Editing a minibinder against a dynamin-type G domain

The starting design was an 82-residue minibinder modelled against a dynamin-type G domain-containing protein from Euteleostomi. It laid its first strand alongside a target strand, while its first helix, second strand and a loop met the neighbouring helical surface. Every structure and binding outcome here was predicted by computation, and none was measured.

Target sequence: MAASGLRTIGVITKLDLMDEGTDARDVLENKLLPLRRGYIGVVNRSQKDIDGKKDIRAALAAERKFFLSHPAYRHMADRMGTPHLQKVLNQQLTNHIRETLPSLRSKLQSQLLSLEKEVEEYKNFRPDDPTRKTKALLQ

Starting binder sequence: SNDMMELLPLILDASNDYDVKFLILFLEADDDDDDVDDPNGGLFFRAIVSAKGVKEPETFKVKTKDDVADFIDYLEDVRRNQ

Predicted complex (target, then binder):
């Protein structure tokens, strides 16, 4: 089992390889394997599949057309596809960092205070004894 | 970089470049990650992949580009052994 479902989003790929008898509607509607943030389906090729020659707009339009034209997915088309996935993931990353920032700031402040204490111990150290430098670092 | 927004297209590219029946990605948080240098704040992908010709799905924790390379190595090995 993964961590909690607090930030869990499912991405289902290759939906264009399923026929109507095996569609992913129930999963994409978050009914079969519920996740807090649901599922996003994608179908089209990544940028790498283009060989650098295929128009990215054409690939995104074909994906959009797939969801709008498919009877099982038409009602959820606005919540599907690669652009929506990228938007949602970017939002989740931003939100997660924002939520963890106070804890990260506290950890950085603690590390800074520890380094300042180590520097102050070095300033009070007599330079004629190299073993004192090692002892100060170990405190 | 190991930014998740850069890792995502690499994972999707791999799933399209090989004979994969399905790929399910979960966005998860590693609660034990204390690394302040982690650009993703402890977030990672858990990938569940079902490759054609393989009976059971495999699961990968994908947090870095090295993890993507391991994922691709698996898919390459499956292709080679068909």
């Amino acid at each position: 089992m993964a961590a909690s479902g607090l930030r869990t989003i499912g991405v289902i790929t290759k939906l264009d390889l399923m026929d109507e008898g095996t569609d992913a509607r129930d999963v994409l509607e978050n009914k079969l394997l519920p996740l807090r943030r649901g599922y996003i389906g994608v179908v089209n090729r990544s940028q790498k599949d283009i060989d650098g020659k295929k128009d990215i707009r054409a690939a995104l339009a074909a994906e959009r057309k797939f969801f709008l034209s498919h009877p099982a997915y038409r009602h959820m088309a606005d919540r599907m596809g690669t652009p929506h996935l990228q938007k949602v993931l970017n939002q989740q990353l931003t939100n997660h960092i924002r939520e963890t920032l106070p804890s990260l700031r506290s950890k950085l402040q603690s590390q800074l205070l520890s380094l300042e204490k180590e520097v102050e111990e070095y300033k009070n150290f007599r330079p004629d004894d190299p073993t004192r430098k090692t002892k100060a670092l170990l405190q | 970089s190991n930014d998740m927004m850069e890792l995502l297209p690499l994972i999707l590219d791999a799933s399209n470049d090989y004979d994969v029946k399905f790929l399910i990605l979960f966005l998860e948080a590693d609660d034990d990650d204390d690394d302040v240098d982690d650009p993703n704040g402890g977030l990672f992908f858990r990938a569940i992949v079902s490759a054609k010709g393989v009976k059971e799905p495999e699961t990968f924790k994908v947090k870095t580009k090295d993890d993507v390379a391991d994922f691709i190595d698996y898919l390459e090995d499956v292709r080679r052994n068909q």

Binder L23, L25 and L27 formed backbone hydrogen bonds with target T13, V11 and I9, respectively. Binder M5, L8, L27 and F45 gathered around target L89, and binder G41 and V36 reached further along that helical surface, to H96 and L104.

Trial 1 made the edits V36I/G41V, and the predicted result was better binding than the starting design. In the binder's loop, I36 stayed against target L104 and L108 but let go of K107. V41 kept the glycine's backbone hydrogen bond to target H96 and added packing against H96 and T100. Giving this position a side chain plausibly filled empty space, though the edits were not tested separately. Both were carried forward.

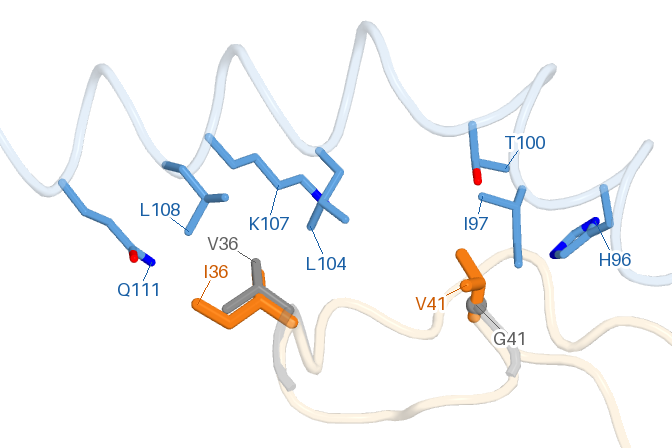
V36I/G41V near target H96, T100, L104 and L108, with old side chains gray, new ones orange and target residues blue. Only one of the repeated predictions is pictured each time, with dashes for its possible hydrogen bonds; the text follows the consensus of the predictions, so the two can differ.

Trial 2, M5I/L23E, was predicted to make the binder far less potent than the best design so far. M5 had rested on target Q86 and L89, and L23 on target T13, but the variant could not be placed with confidence. A charge on the pairing strand might be costly, as might a beta-branched residue in the helix, but there were no reliable new contacts to say. Neither edit was kept.

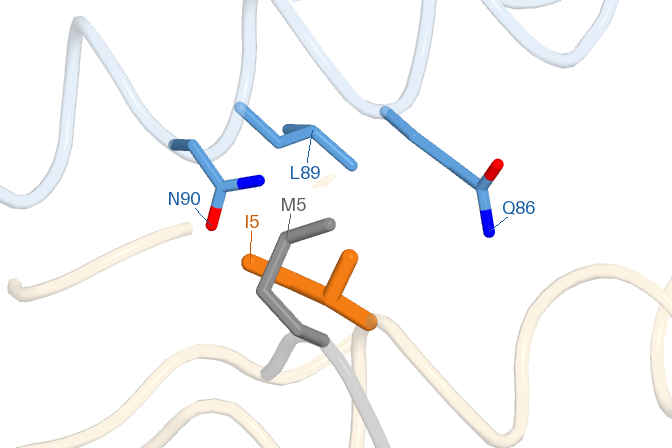
M5I beside target Q86, L89 and N90.

In trial 3, the N16D/A29V variant probably bound better, according to the prediction. Binder N16, in the first helix, had hydrogen-bonded to target K14. D16 made that a salt bridge, touched target R45 and hydrogen-bonded to the backbone of S46. On the first strand, V29 settled against target H96, which alanine had only grazed. An acid suits such a basic patch and valine suits a strand, so either could have helped. Both were carried forward.

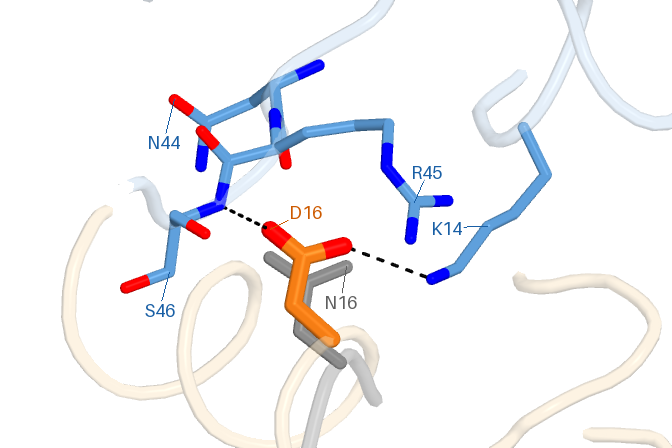
N16D among target K14, N44, R45 and S46.

In trial 4, with M5N/L27V, the complex was expected to form more readily. N5 stayed against target L89 and traded methionine's packing on Q86 and N90 for a hydrogen bond to N90. V27 preserved leucine's backbone pairing with target I9 and its packing on I9 and L89. Elsewhere, binder V29 gained target R7, while binder F45 lost L89. The new hydrogen bond or valine's preference for strands may explain the gain. This pair joined the best design so far.

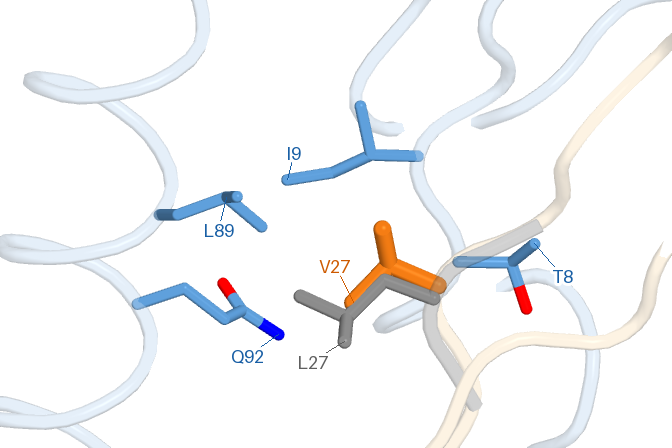
L27V beside target T8, I9, L89 and Q92.

Trial 5, N5S/V27I, was expected to leave the strength of the complex about unchanged. The shorter S5 lost the hydrogen bond to target N90 and hardly reached the surface, while I27 reproduced valine's contacts with target I9 and L89. Binder M4 and L8 picked up L89, perhaps compensating. The N90 bond thus seemed dispensable, and isoleucine acceptable at position 27. The edits were not adopted.

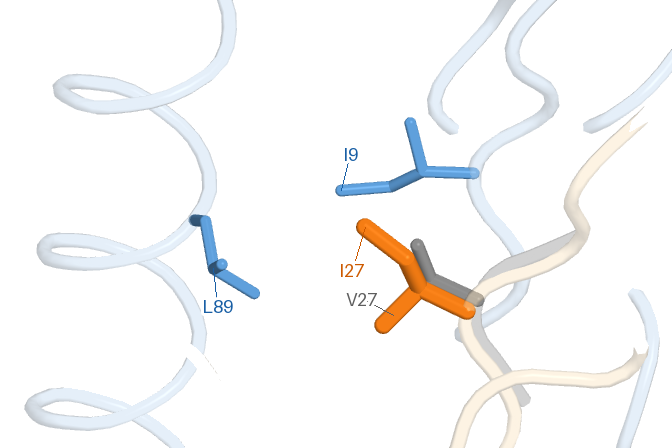
V27I next to target I9 and L89.

For trial 6, L23I/I36D, predicted affinity was far lower than for the best design so far. L23 had paired with and packed against target T13, whereas I36 by now only brushed target K107, L108 and Q111. No dependable binding arrangement emerged for the variant. Branching next to the backbone at 23 or a charge near the target's leucines could be responsible, but the contacts could not decide it. Both edits were dropped.

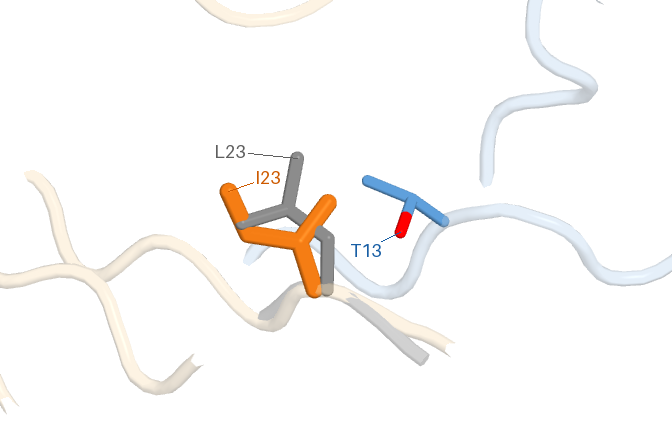
L23I next to target T13.

Trial 7 made the edits I24D/L43M, and predicted binding came out roughly equivalent. On the second strand, M43 covered target Q92 and L93 as leucine had, as befits a similarly sized nonpolar residue. D24 gave up isoleucine's packing on target I12, and binder L23 lost its backbone pairing with target T13. New hydrogen bonds from binder L12, D13 and D16 to target N44 may have offset those losses. The best design so far stood.

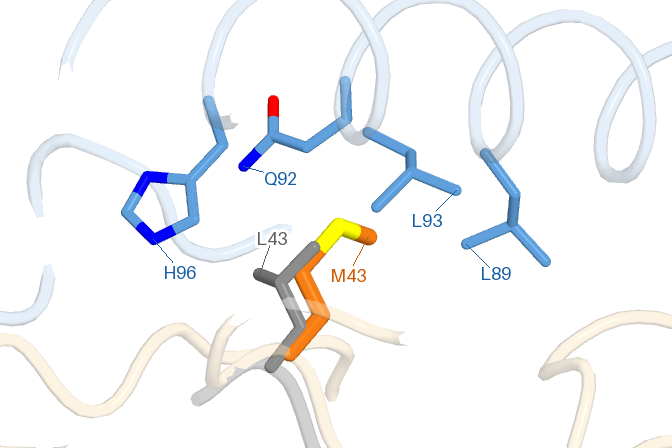
L43M among target L89, Q92, L93 and H96.

Trial 8, D16Y/V41N, was predicted to render the binder much less potent. Y16 lay against target K14, N44 and R45 but could not keep aspartate's salt bridge to K14, which binder D19 took up. N41 retained the backbone bond to target H96 and hydrogen-bonded to T100, but lost valine's packing on I97. Binder D13 also lost its salt bridge to target K54. The new contacts apparently did not repay the lost charge pairing and nonpolar packing, and the pair was discarded.

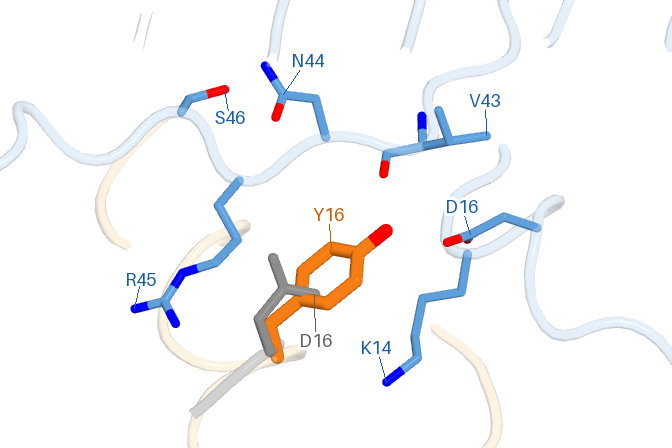
Binder edit D16Y near target K14, N44, R45 and S46.

In trial 9, the V20Y/V27M variant probably bound far worse, going by the model. In the loop before the first strand, Y20 stayed on target K14 and added a hydrogen bond to T13. M27 reached target L89 and Q92 but lost both backbone pairing and packing with I9. Binder L23, I24 and F26 each lost a contact with the target strand too, suggesting that the strand pairing had loosened. Neither edit was retained.

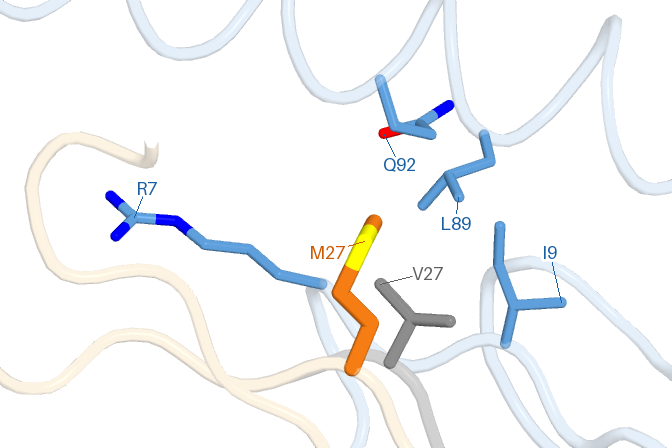
V27M among target R7, I9, L89 and Q92.

In trial 10, with V20D/V27Q, the complex was expected to form far less readily. D20 scarcely met target K14, despite their opposite charges. Q27 lost valine's hold on target I9 and L89, the binder shifted position, and L23 came away from target T13. Polar glutamine is probably a poor partner for those nonpolar residues, although position 20 changed here as well, so the cause remained shared or uncertain. The edits were set aside.

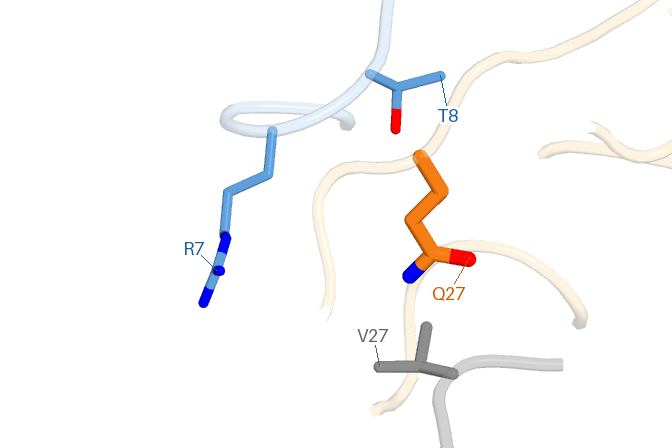
V27Q near target R7 and T8, with the old binder superimposed on the new pose.

Trial 11, F26I/V27I, was expected to weaken the complex greatly. The F26 ring had covered target T8, G10 and L35, whereas I26 only skimmed T8 and I9. I27 still paired with target I9 and gained contacts with T8, but left L89. Because V27I had been tolerated in trial 5, losing the ring is the likelier cause: a broad aromatic face can cover the space over a glycine as isoleucine cannot. Neither edit was kept.

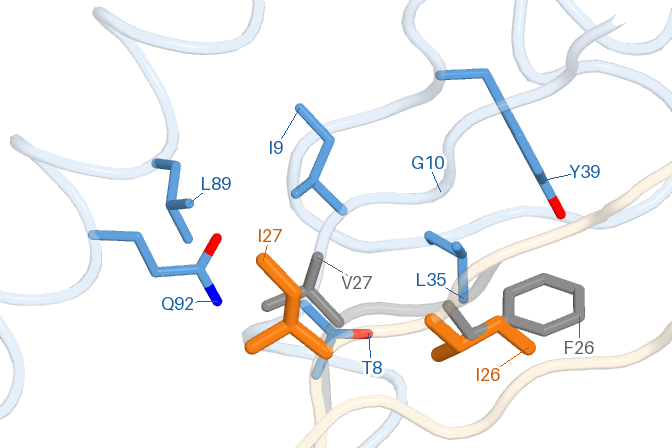
F26I/V27I with target T8, I9, G10, L35 and L89.

For trial 12, L8P/V29I, computed affinity was much lower. Binder L8 had sat against target L85, and V29 against target R7 and H96, but the variant had no trustworthy placement. Proline lacks the backbone NH that a helix needs and would have stood directly before binder P9, making it the more natural suspect, though V29I was never tried alone. The best design so far was unchanged.

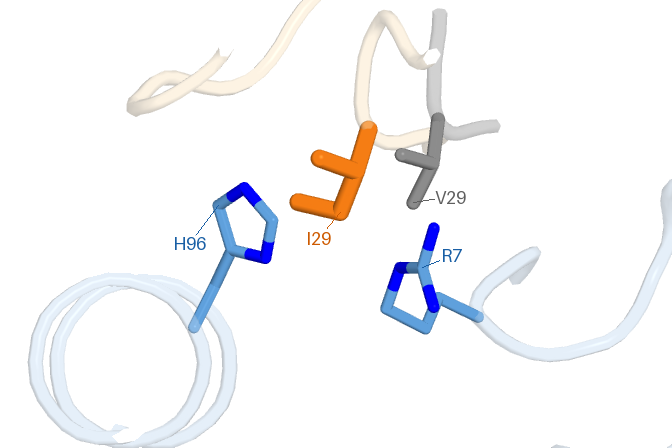
V29I beside target R7 and H96.

Trial 13 made the edits L25I/P39F, and the predicted result was far worse binding. I25 kept its backbone pairing with target V11, but its packing moved from V11 to T13, and binder V27 stopped packing on target I9. In the loop, F39 reached target L104, where proline had made little contact with anything. Poorer fit along the strand, or the loss of a loop-stiffening proline, may have outweighed that gain. Both edits were dropped.

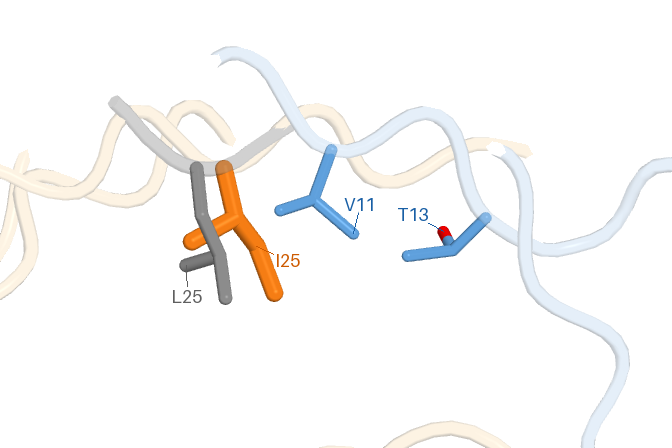
L25I next to target V11 and T13.

Trial 14, D13S/L23F, was predicted to make the binder less potent. In the first helix, D13 had formed salt bridges with target R45 and K54, while neutral S13 barely reached N44 and K54. F23 kept all of leucine's contacts with target T13. The missing salt bridges offer the more visible explanation, though a cost from the bulkier ring cannot be excluded. The pair was not carried forward.

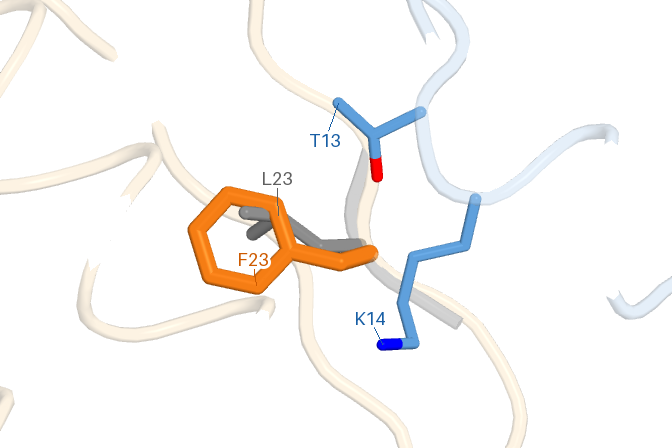
L23F beside target T13 and K14.

In trial 15, the P9E/L23H variant probably bound worse, as modelled. Binder P9 had no lasting contact, whereas E9 formed a salt bridge with target R45 and a hydrogen bond to Q86. H23 preserved the contacts with target T13, though binder V20 slipped off K14. These contacts do not readily explain the decline; position 23 may simply prefer leucine. Neither edit was adopted.

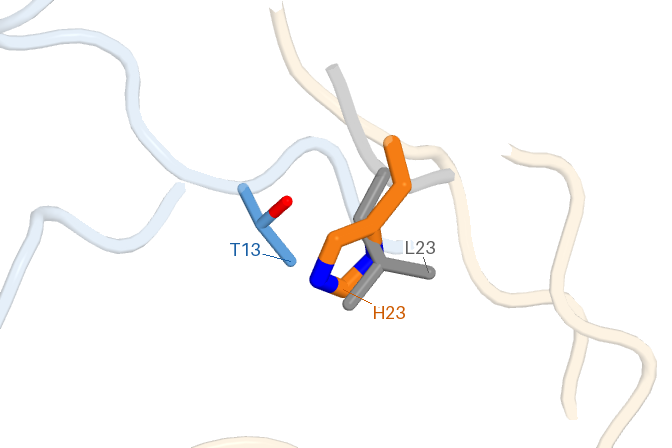
L23H next to target T13.

In trial 16, with P9M/V41F, the complex was expected to form more readily. M9 added packing on target T82, and F41 kept valine's backbone bond to target H96 and packing on I97. Binder L8 gained target L89, while binder D13 and D16 hydrogen-bonded to target N44 and S46, respectively. Replacing proline may have steadied the helix, or the larger ring may have fitted the target more fully. Both edits were carried forward.

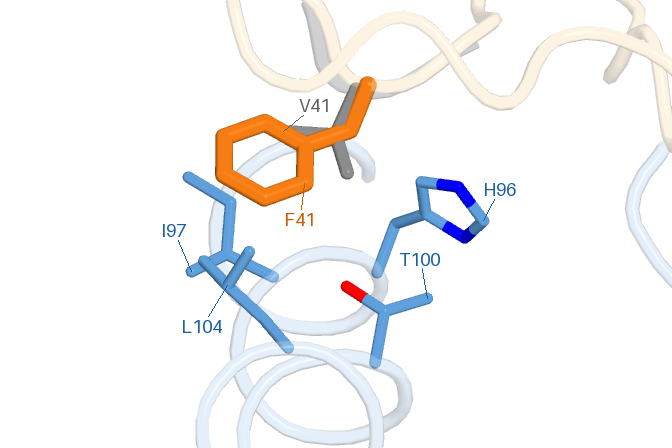
V41F among target H96, I97, T100 and L104.

That variant was the best design overall. It differed from the start by M5N/P9M/N16D/L27V/A29V/V36I/G41F and was predicted to bind far better, with a confidently modelled interface.

Final binder sequence: SNDMNELLMLILDASDDYDVKFLILFVEVDDDDDDIDDPNFGLFFRAIVSAKGVKEPETFKVKTKDDVADFIDYLEDVRRNQ

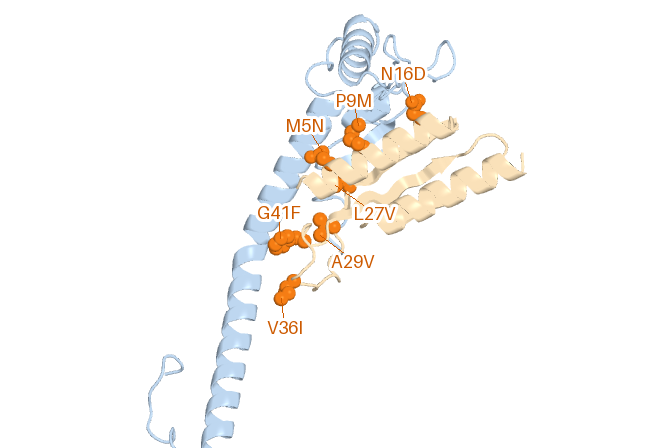
The whole final complex, with the target pale blue, the binder pale orange and side chains that differ from the start as orange spheres.

Since edits came in pairs, preferences at single positions remain inferences. The predictions favor a binder strand paired with target I9, V11 and T13, with leucines at 23 and 25, an aromatic ring at 26 over target G10 and L35, and valine or isoleucine at 27. They favor acids at binder 13 and 16, facing the patch of target K14, R45 and K54. Along the target's helical surface they favor mostly nonpolar side chains: binder L8 on L85 and L89, M9 on T82, V29 on H96, leucine or methionine at 43 on L93, valine or phenylalanine at 41 on I97, and I36 toward L104. Binder position 5 accepted small polar residues.

The changes to avoid, on these predictions, are replacing binder L23 or F26, putting a long or polar side chain at 27, removing the acids at 13 and 16, and introducing proline at 8. New side-chain contacts did not rescue variants whose strand pairing or salt bridges to the basic patch had been compromised, except perhaps in trial 7, which only broke even.